# Substitutions in a nanobody directed at a pyridoxamine 5'-phosphate oxidase domain protein

The target is a pyridoxamine 5'-phosphate oxidase N-terminal domain-containing protein from the Terrabacteria group.

Target sequence: MSDCDPVAEIGPFSDSGADVIPWPIALRELEQARLFWLSTVRPDGRPHVTPLLAVWTGGALYFATGDQERKARNLRTNDHCVMTTGTNVLDGIDITIEGRAELVCDPAERSTTADAYESKYGDLLTSSDGTWYGLGDAIRSGKVLLYRIDPEVGFAFGKGETYSQIRYRFQR

Starting nanobody, numbered sequentially rather than by an antibody scheme: QLQLVESGGGLVQAGGSLRLSCTASGSTIITGWFRQGPGKEREFVAYILRLMGFSYYADSVKGRFTISRDNAKNTLYLQMNSLKSEDTAVYYCAAKAFSDVRKTVWGKGTRVTVSS

Predicted structure:
Amino acid sequence: MSDCDPVAEIGPFSDSGADVIPWPIALRELEQARLFWLSTVRPDGRPHVTPLLAVWTGGALYFATGDQERKARNLRTNDHCVMTTGTNVLDGIDITIEGRAELVCDPAERSTTADAYESKYGDLLTSSDGTWYGLGDAIRSGKVLLYRIDPEVGFAFGKGETYSQIRYRFQR
Amino acid sequence: QLQLVESGGGLVQAGGSLRLSCTASGSTIITGWFRQGPGKEREFVAYILRLMGFSYYADSVKGRFTISRDNAKNTLYLQMNSLKSEDTAVYYCAAKAFSDVRKTVWGKGTRVTVSS
Repeated sequence: MSDCDPVAEIGPFSDSGADVIPWPIALRELEQARLFWLSTVRPDGRPHVTPLLAVWTGGALYFATGDQERKARNLRTNDHCVMTTGTNVLDGIDITIEGRAELVCDPAERSTTADAYESKYGDLLTSSDGTWYGLGDAIRSGKVLLYRIDPEVGFAFGKGETYSQIRYRFQR
Repeated sequence: QLQLVESGGGLVQAGGSLRLSCTASGSTIITGWFRQGPGKEREFVAYILRLMGFSYYADSVKGRFTISRDNAKNTLYLQMNSLKSEDTAVYYCAAKAFSDVRKTVWGKGTRVTVSS
């Protein structure tokens, strides 16, 4: 999948005079966000949403899960999903990334992603009195499922003095 | 104000089993077990990261120890099977609270002695 930036387009519900949020700004939010919500679809069509930790690397979002979790079961029958993060206040930028989740089997890709997780969440998994390790090793070894979401469409919602709604279209 | 209380330690013969318990007074994002053997530094044993449904184990205990959680009782368990003399240690429960993920809270420990 290409690393090309998506085409950004200001949406019609934006305030008059609102500017496009350039993709690099939205990407920085995705890279810095600590908590995400993943939406998946049950076999009977009912939505499922759960919080999780995620990383952006190589032009895609990644998350890890145990194979018996509801989200993993849902993705086996319907690979459409949405990853969302936001500020949970009436300020800042909320982001949604729509795409399909694909299981990562390649050891090099698993290792790159494990490194990204360790870099982003190391402070959660490390203590001055001992090290809380293992998520990276579990990803590298295949003890957890690793999914890649190739983005198809994204949205950014800028909140505050000016409201903006931006659509990002990712090239295939 | 997160407090952790361990129980279940004791004396057991090599090859035997014990189950340790740790009850938390509040909500935790990551909870786990560490241990400190005689004359040794504290070392990691196992943990659960709740948001990902993920458990991780030190290599020295993989396949022998199982960590699990009873959410209704807010209690973490460590099932220790096939115990060896080198598992002799004080076992500490540790957790990070949602309110301050940079701070680790420790229990007082429970002693496990494995005799040959």

Every structure and outcome here reflects a computed prediction, not a laboratory measurement.

## Leu51Trp/Met52Leu

This variant, altered in the binder's CDR2 loop, is predicted to bind worse than the starting nanobody, which remains the parent sequence. Neither can be placed reliably on the target, so contacts cannot explain the difference.

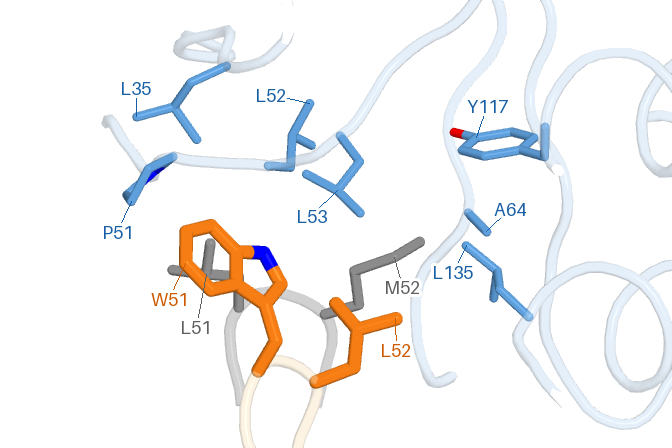
Leu51Trp/Met52Leu near target Leu53, Tyr117 and Leu135, with old side chains in gray, new ones in orange and target residues in blue. These views use one predicted model apiece and draw its polar contacts as dashes; only those that persist from model to model count as bonds in the text.

## Gly53Ala

Gly53Ala leaves predicted binding about the same and is not kept. The parent sequence has no dependable placement for comparison, but the alanine only grazes target Glu69 and Lys71, probably too little to matter.

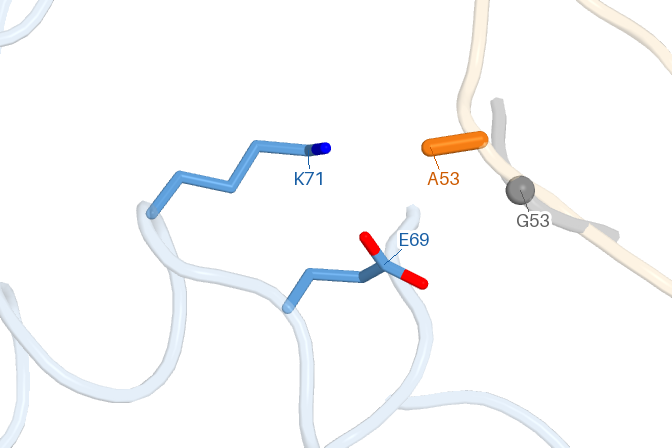
Gly53Ala beside target Glu69 and Lys71.

## Phe54Ile/Thr104Asn

Phe54Ile/Thr104Asn is predicted to bind better and becomes the parent sequence. A defined interface now emerges: binder Ile54 rests against target Ala64 and Val144, while Asn104, in CDR3, hydrogen-bonds to target Ser127 and Trp132 and lies against the tryptophan. An aliphatic side chain plausibly suits the first, nonpolar site and an amide the second, but neither substitution can be credited alone.

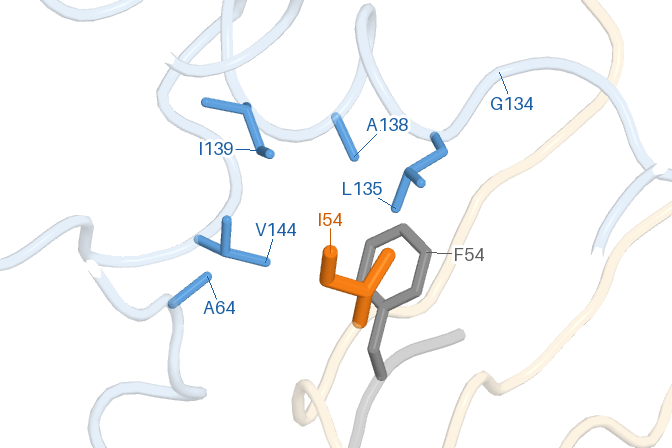
Phe54Ile among target Ala64, Leu135, Ala138 and Val144.

## Leu51Asp/Tyr56Leu

With Leu51Asp/Tyr56Leu, predicted binding is far worse, and the pair is dropped. In the parent sequence, Leu51 brushes target Leu35, Pro51, Leu52 and Leu53, and Tyr56 lies against target Tyr133 and Ala138. The variant has no reliable placement. A charge beside that nonpolar patch is a likely cost, although the change at position 56 may contribute.

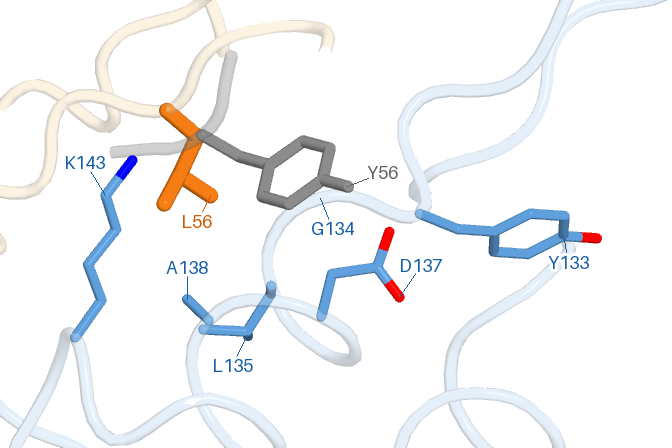
Tyr56Leu near target Tyr133, Asp137 and Ala138.

## Ile30Val/Ile54Val

The Ile30Val/Ile54Val variant is predicted to bind worse, so both isoleucines stay. Binder Ile30, in CDR1, meets target Trp132, and Ile54 meets target Ala64 and Val144. With each side chain one carbon shorter, the binding geometry becomes uncertain, suggesting that at least one site needs the extra reach.

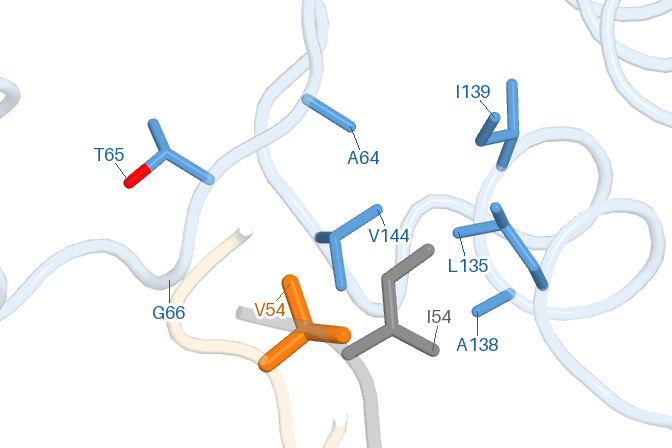
Ile54Val among target Ala64, Ile139 and Val144.

## Val101Thr

Val101Thr, in CDR3, is predicted to bind better and is carried forward. Both residues sit against target Leu124, threonine keeping valine's branched shape while replacing a methyl with a hydroxyl. Binder Lys96 gains a hydrogen bond to the backbone of that same leucine, so the benefit may come from a small adjustment of the loop.

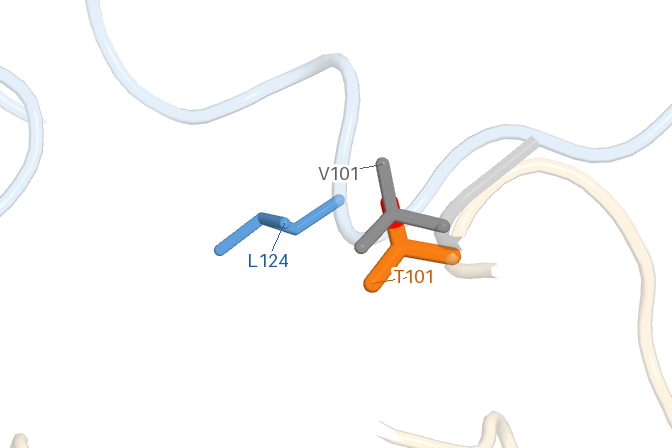
Val101Thr beside target Leu124.

## Ile54Leu

Predicted binding is better with Ile54Leu, which joins the parent sequence. Both isomers contact target Ala138 and Val144. Elsewhere, hydrogen bonds are lost between binder Tyr47 and the target Leu135 backbone, and between binder Asn104 and target Ser127. The contacts therefore do not explain the gain.

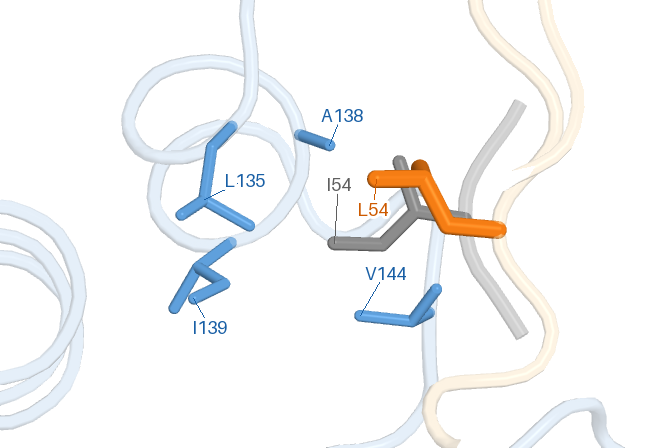
Ile54Leu among target Leu135, Ala138, Ile139 and Val144.

## Leu49Ile

Leu49Ile, in CDR2, is predicted to bind far worse and is discarded. Leucine only skims target Leu135 and isoleucine presses more closely against it, yet binder Tyr56 loses its hydrogen bond to target Asp137. Branching nearer the backbone may shift the loop. Closer local packing need not improve the whole interface.

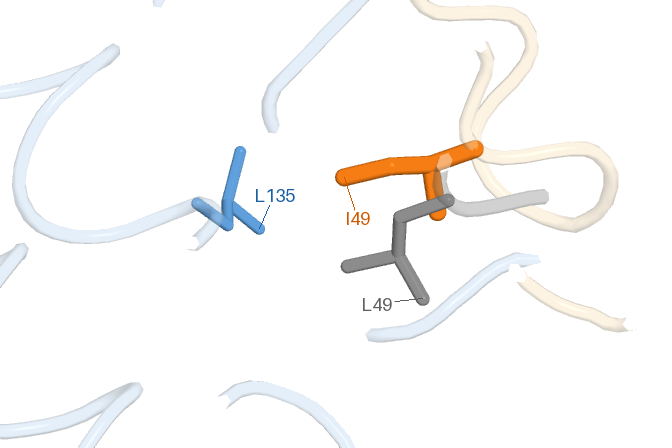
Leu49Ile beside target Leu135.

## Tyr56Pro/Ser99Arg

Tyr56Pro/Ser99Arg is predicted to bind far better, and both substitutions are retained. Binder Tyr56 spreads over target Tyr133, Gly134, Asp137, Ala138 and Lys143 and hydrogen-bonds to Asp137, whereas proline covers only Gly134 and Ala138. Neither residue at position 99 makes a consistent target contact.

Elsewhere, binder Lys96 trades a hydrogen bond to the target Asp123 backbone for one to Ser127, and binder Asn104 settles against target Asp129. Binder Lys62 also no longer sits near the like-charged target Lys143. The nanobody may be seated more favorably, although the two substitutions' contributions cannot be separated.

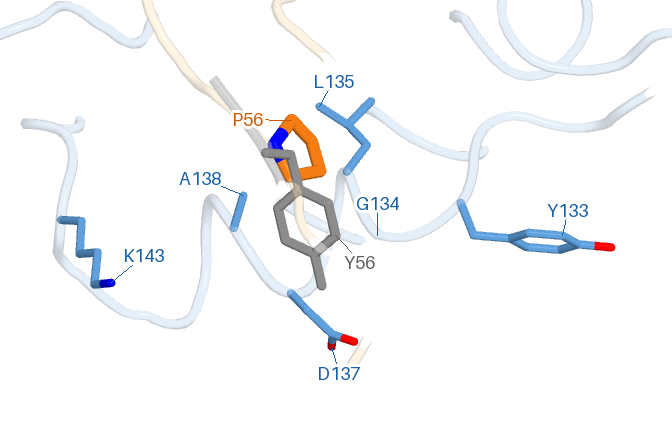
Tyr56Pro near target Gly134, Asp137, Ala138 and Lys143.

## Arg50Glu

Arg50Glu makes little difference to predicted binding, and the parent sequence stands. The arginine just reaches target Leu53, while glutamate finds no lasting partner. Tolerance of a charge reversal suggests that this CDR2 side chain contributes little.

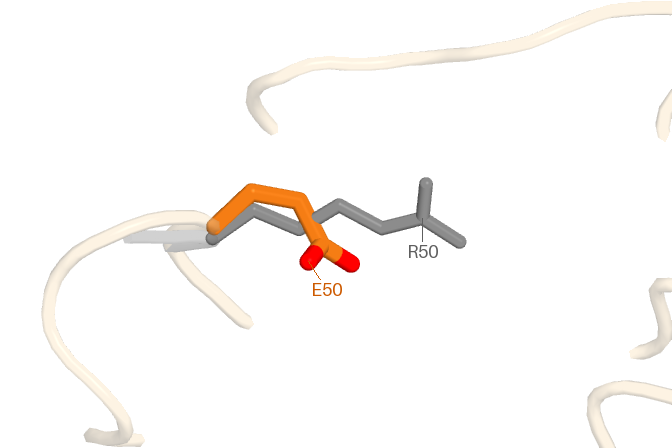
Arg50Glu, with no target residue near enough to show.

## Thr101Val/Asn104Thr

Restoring two starting residues with Thr101Val/Asn104Thr makes predicted binding far worse, so the reversal is rejected. In the parent sequence, Thr101 contacts target Leu124, while Asn104 hydrogen-bonds to target Asp129, Trp132 and the Gly130 backbone. The variant cannot be positioned with confidence. Losing the amide's network probably matters, but valine at position 101 is also less favorable when compared on its own.

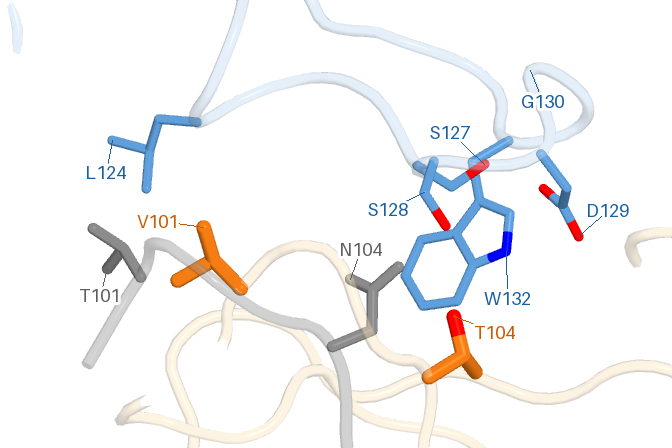
Thr101Val/Asn104Thr near target Leu124, Asp129, Gly130 and Trp132.

## Arg102Lys

The Arg102Lys variant is predicted to bind about as well as the parent sequence and is not adopted. Either positive side chain makes only glancing contact with target Ser127. Binder Pro56 gains contact with target Leu135, without evident benefit.

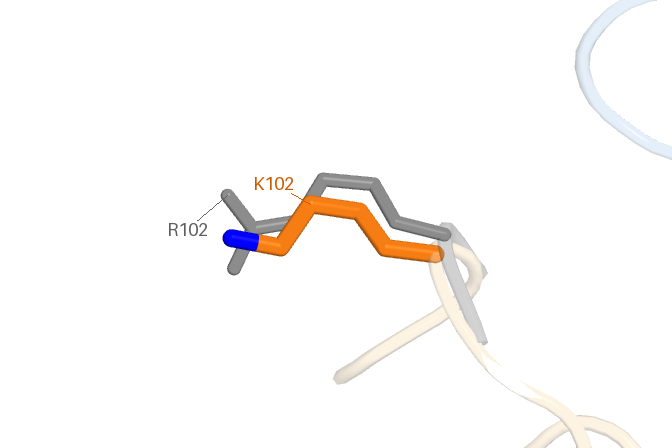
Arg102Lys, with no target residue within drawing range.

## Gly53Thr/Pro56Lys

Gly53Thr/Pro56Lys is predicted to bind far worse and is set aside. Binder Gly53 lightly touches target Gly66, Glu69 and Val144, whereas threonine hydrogen-bonds to Glu69. Binder Lys56 keeps proline's contact with target Gly134, loses Ala138 and forms a salt bridge with Asp137.

Binder Tyr47 also regains its bond to the target Leu135 backbone, but binder Lys96 loses its bond to target Ser127. The new polar contacts may fail to repay that loss, or the loss of backbone shapes favored by glycine and proline.

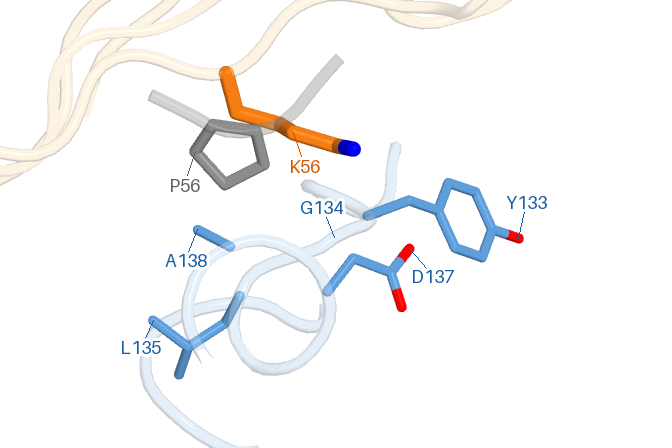
Pro56Lys near target Gly134, Asp137 and Ala138.

## Arg50Gln/Leu54Ile

Predicted binding is essentially unchanged by Arg50Gln/Leu54Ile, and neither substitution is kept. Glutamine, like arginine, grazes target Leu53. Binder Leu54 now contacts target Leu135 and Val144, to which isoleucine adds Ala138 and Ile139. Binder Leu49 and Pro56 also gain contacts, while binder Leu51 loses target Leu52. Packing appears to be redistributed without net advantage.

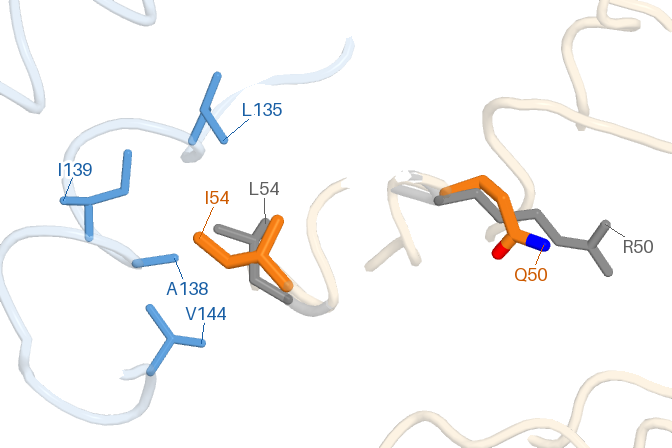
Arg50Gln/Leu54Ile with target Leu135, Ala138, Ile139 and Val144.

## Tyr47Glu

Tyr47Glu, just before CDR2, is predicted to bind far worse, so tyrosine stays. It nestles against target Leu125, Trp132 and Tyr133 and hydrogen-bonds to the Tyr133 backbone. With glutamate, no dependable complex emerges, probably because a charged group replaces a broad ring among hydrophobic neighbors.

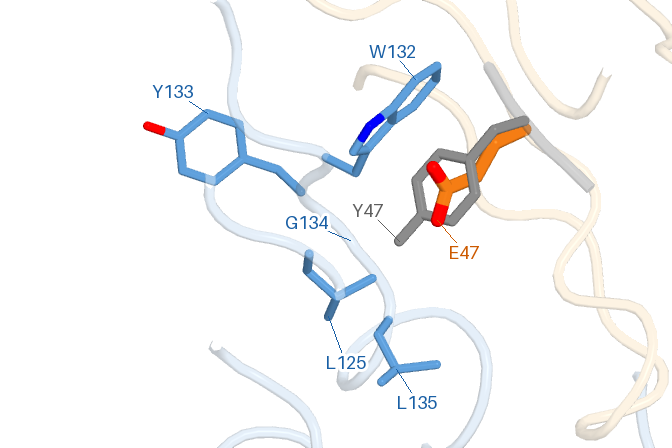
Tyr47Glu overlaid on the parent sequence's pose, near target Leu125, Trp132 and Tyr133.

## Gly32Lys/Arg102Tyr

The Gly32Lys/Arg102Tyr variant is predicted to bind far worse and is not carried forward. Binder Gly32 and Arg102 lightly touch target Trp132 and Ser127, respectively, and the variant's placement is uncertain. Lysine may crowd the space that glycine leaves for the tryptophan, although an effect of the tyrosine cannot be excluded.

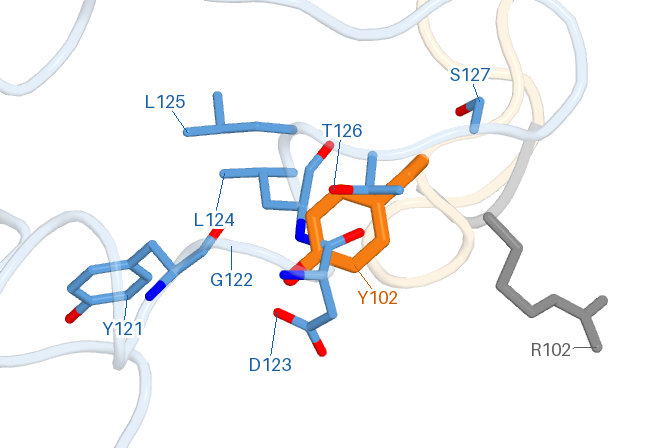
Arg102Tyr overlaid on the parent sequence's pose, near target Asp123, Leu124 and Ser127.

## Phe54Leu/Tyr56Pro/Ser99Arg/Val101Thr/Thr104Asn

These substitutions together give the best design overall, which has a confidently modelled interface and is predicted to bind far better than the starting nanobody.

Final sequence: QLQLVESGGGLVQAGGSLRLSCTASGSTIITGWFRQGPGKEREFVAYILRLMGLSPYADSVKGRFTISRDNAKNTLYLQMNSLKSEDTAVYYCAAKAFRDTRKNVWGKGTRVTVSS

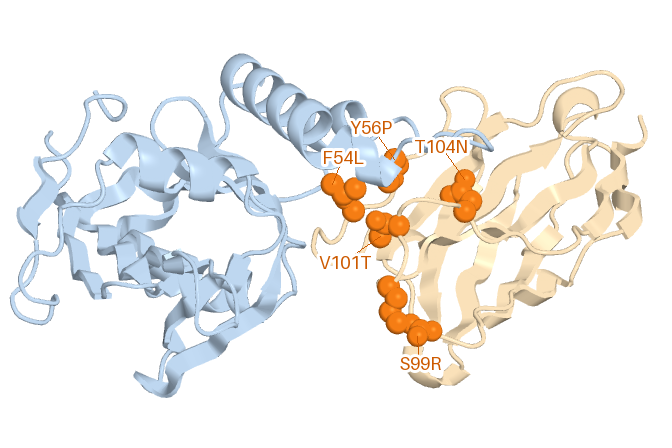
The final complex, with the target in pale blue, the binder in pale orange and side chains that differ from the start as orange spheres.

## What the predictions favor

The predictions favor a binder that encloses target Trp132 and Tyr133 with nonpolar and aromatic side chains, here Ile30, Phe34, Phe44, Tyr47 and Ala94. The adjoining target segment, Leu124 to Gly130, suits hydrogen-bonding partners: binder Lys96, Asn104 and Trp106. Against target Leu124, threonine is preferred to valine at binder position 101.

A second hydrophobic surface, including target Leu53, Leu135, Ala138 and Val144, receives binder Leu51, Met52, Leu54 and Pro56. Shape matters here, since single substitutions favor leucine over isoleucine at binder positions 49 and 54, although Ile54 is tolerated alongside Gln50.

The clearest binder changes to avoid are glutamate at 47 and isoleucine at 49. Paired substitutions also caution, less directly, against aspartate or tryptophan at 51, shorter side chains at 30 and 54, and replacing Gly32, Gly53 or Pro56. An added contact or salt bridge does not by itself improve predicted binding, which appears to depend on both surfaces fitting at once.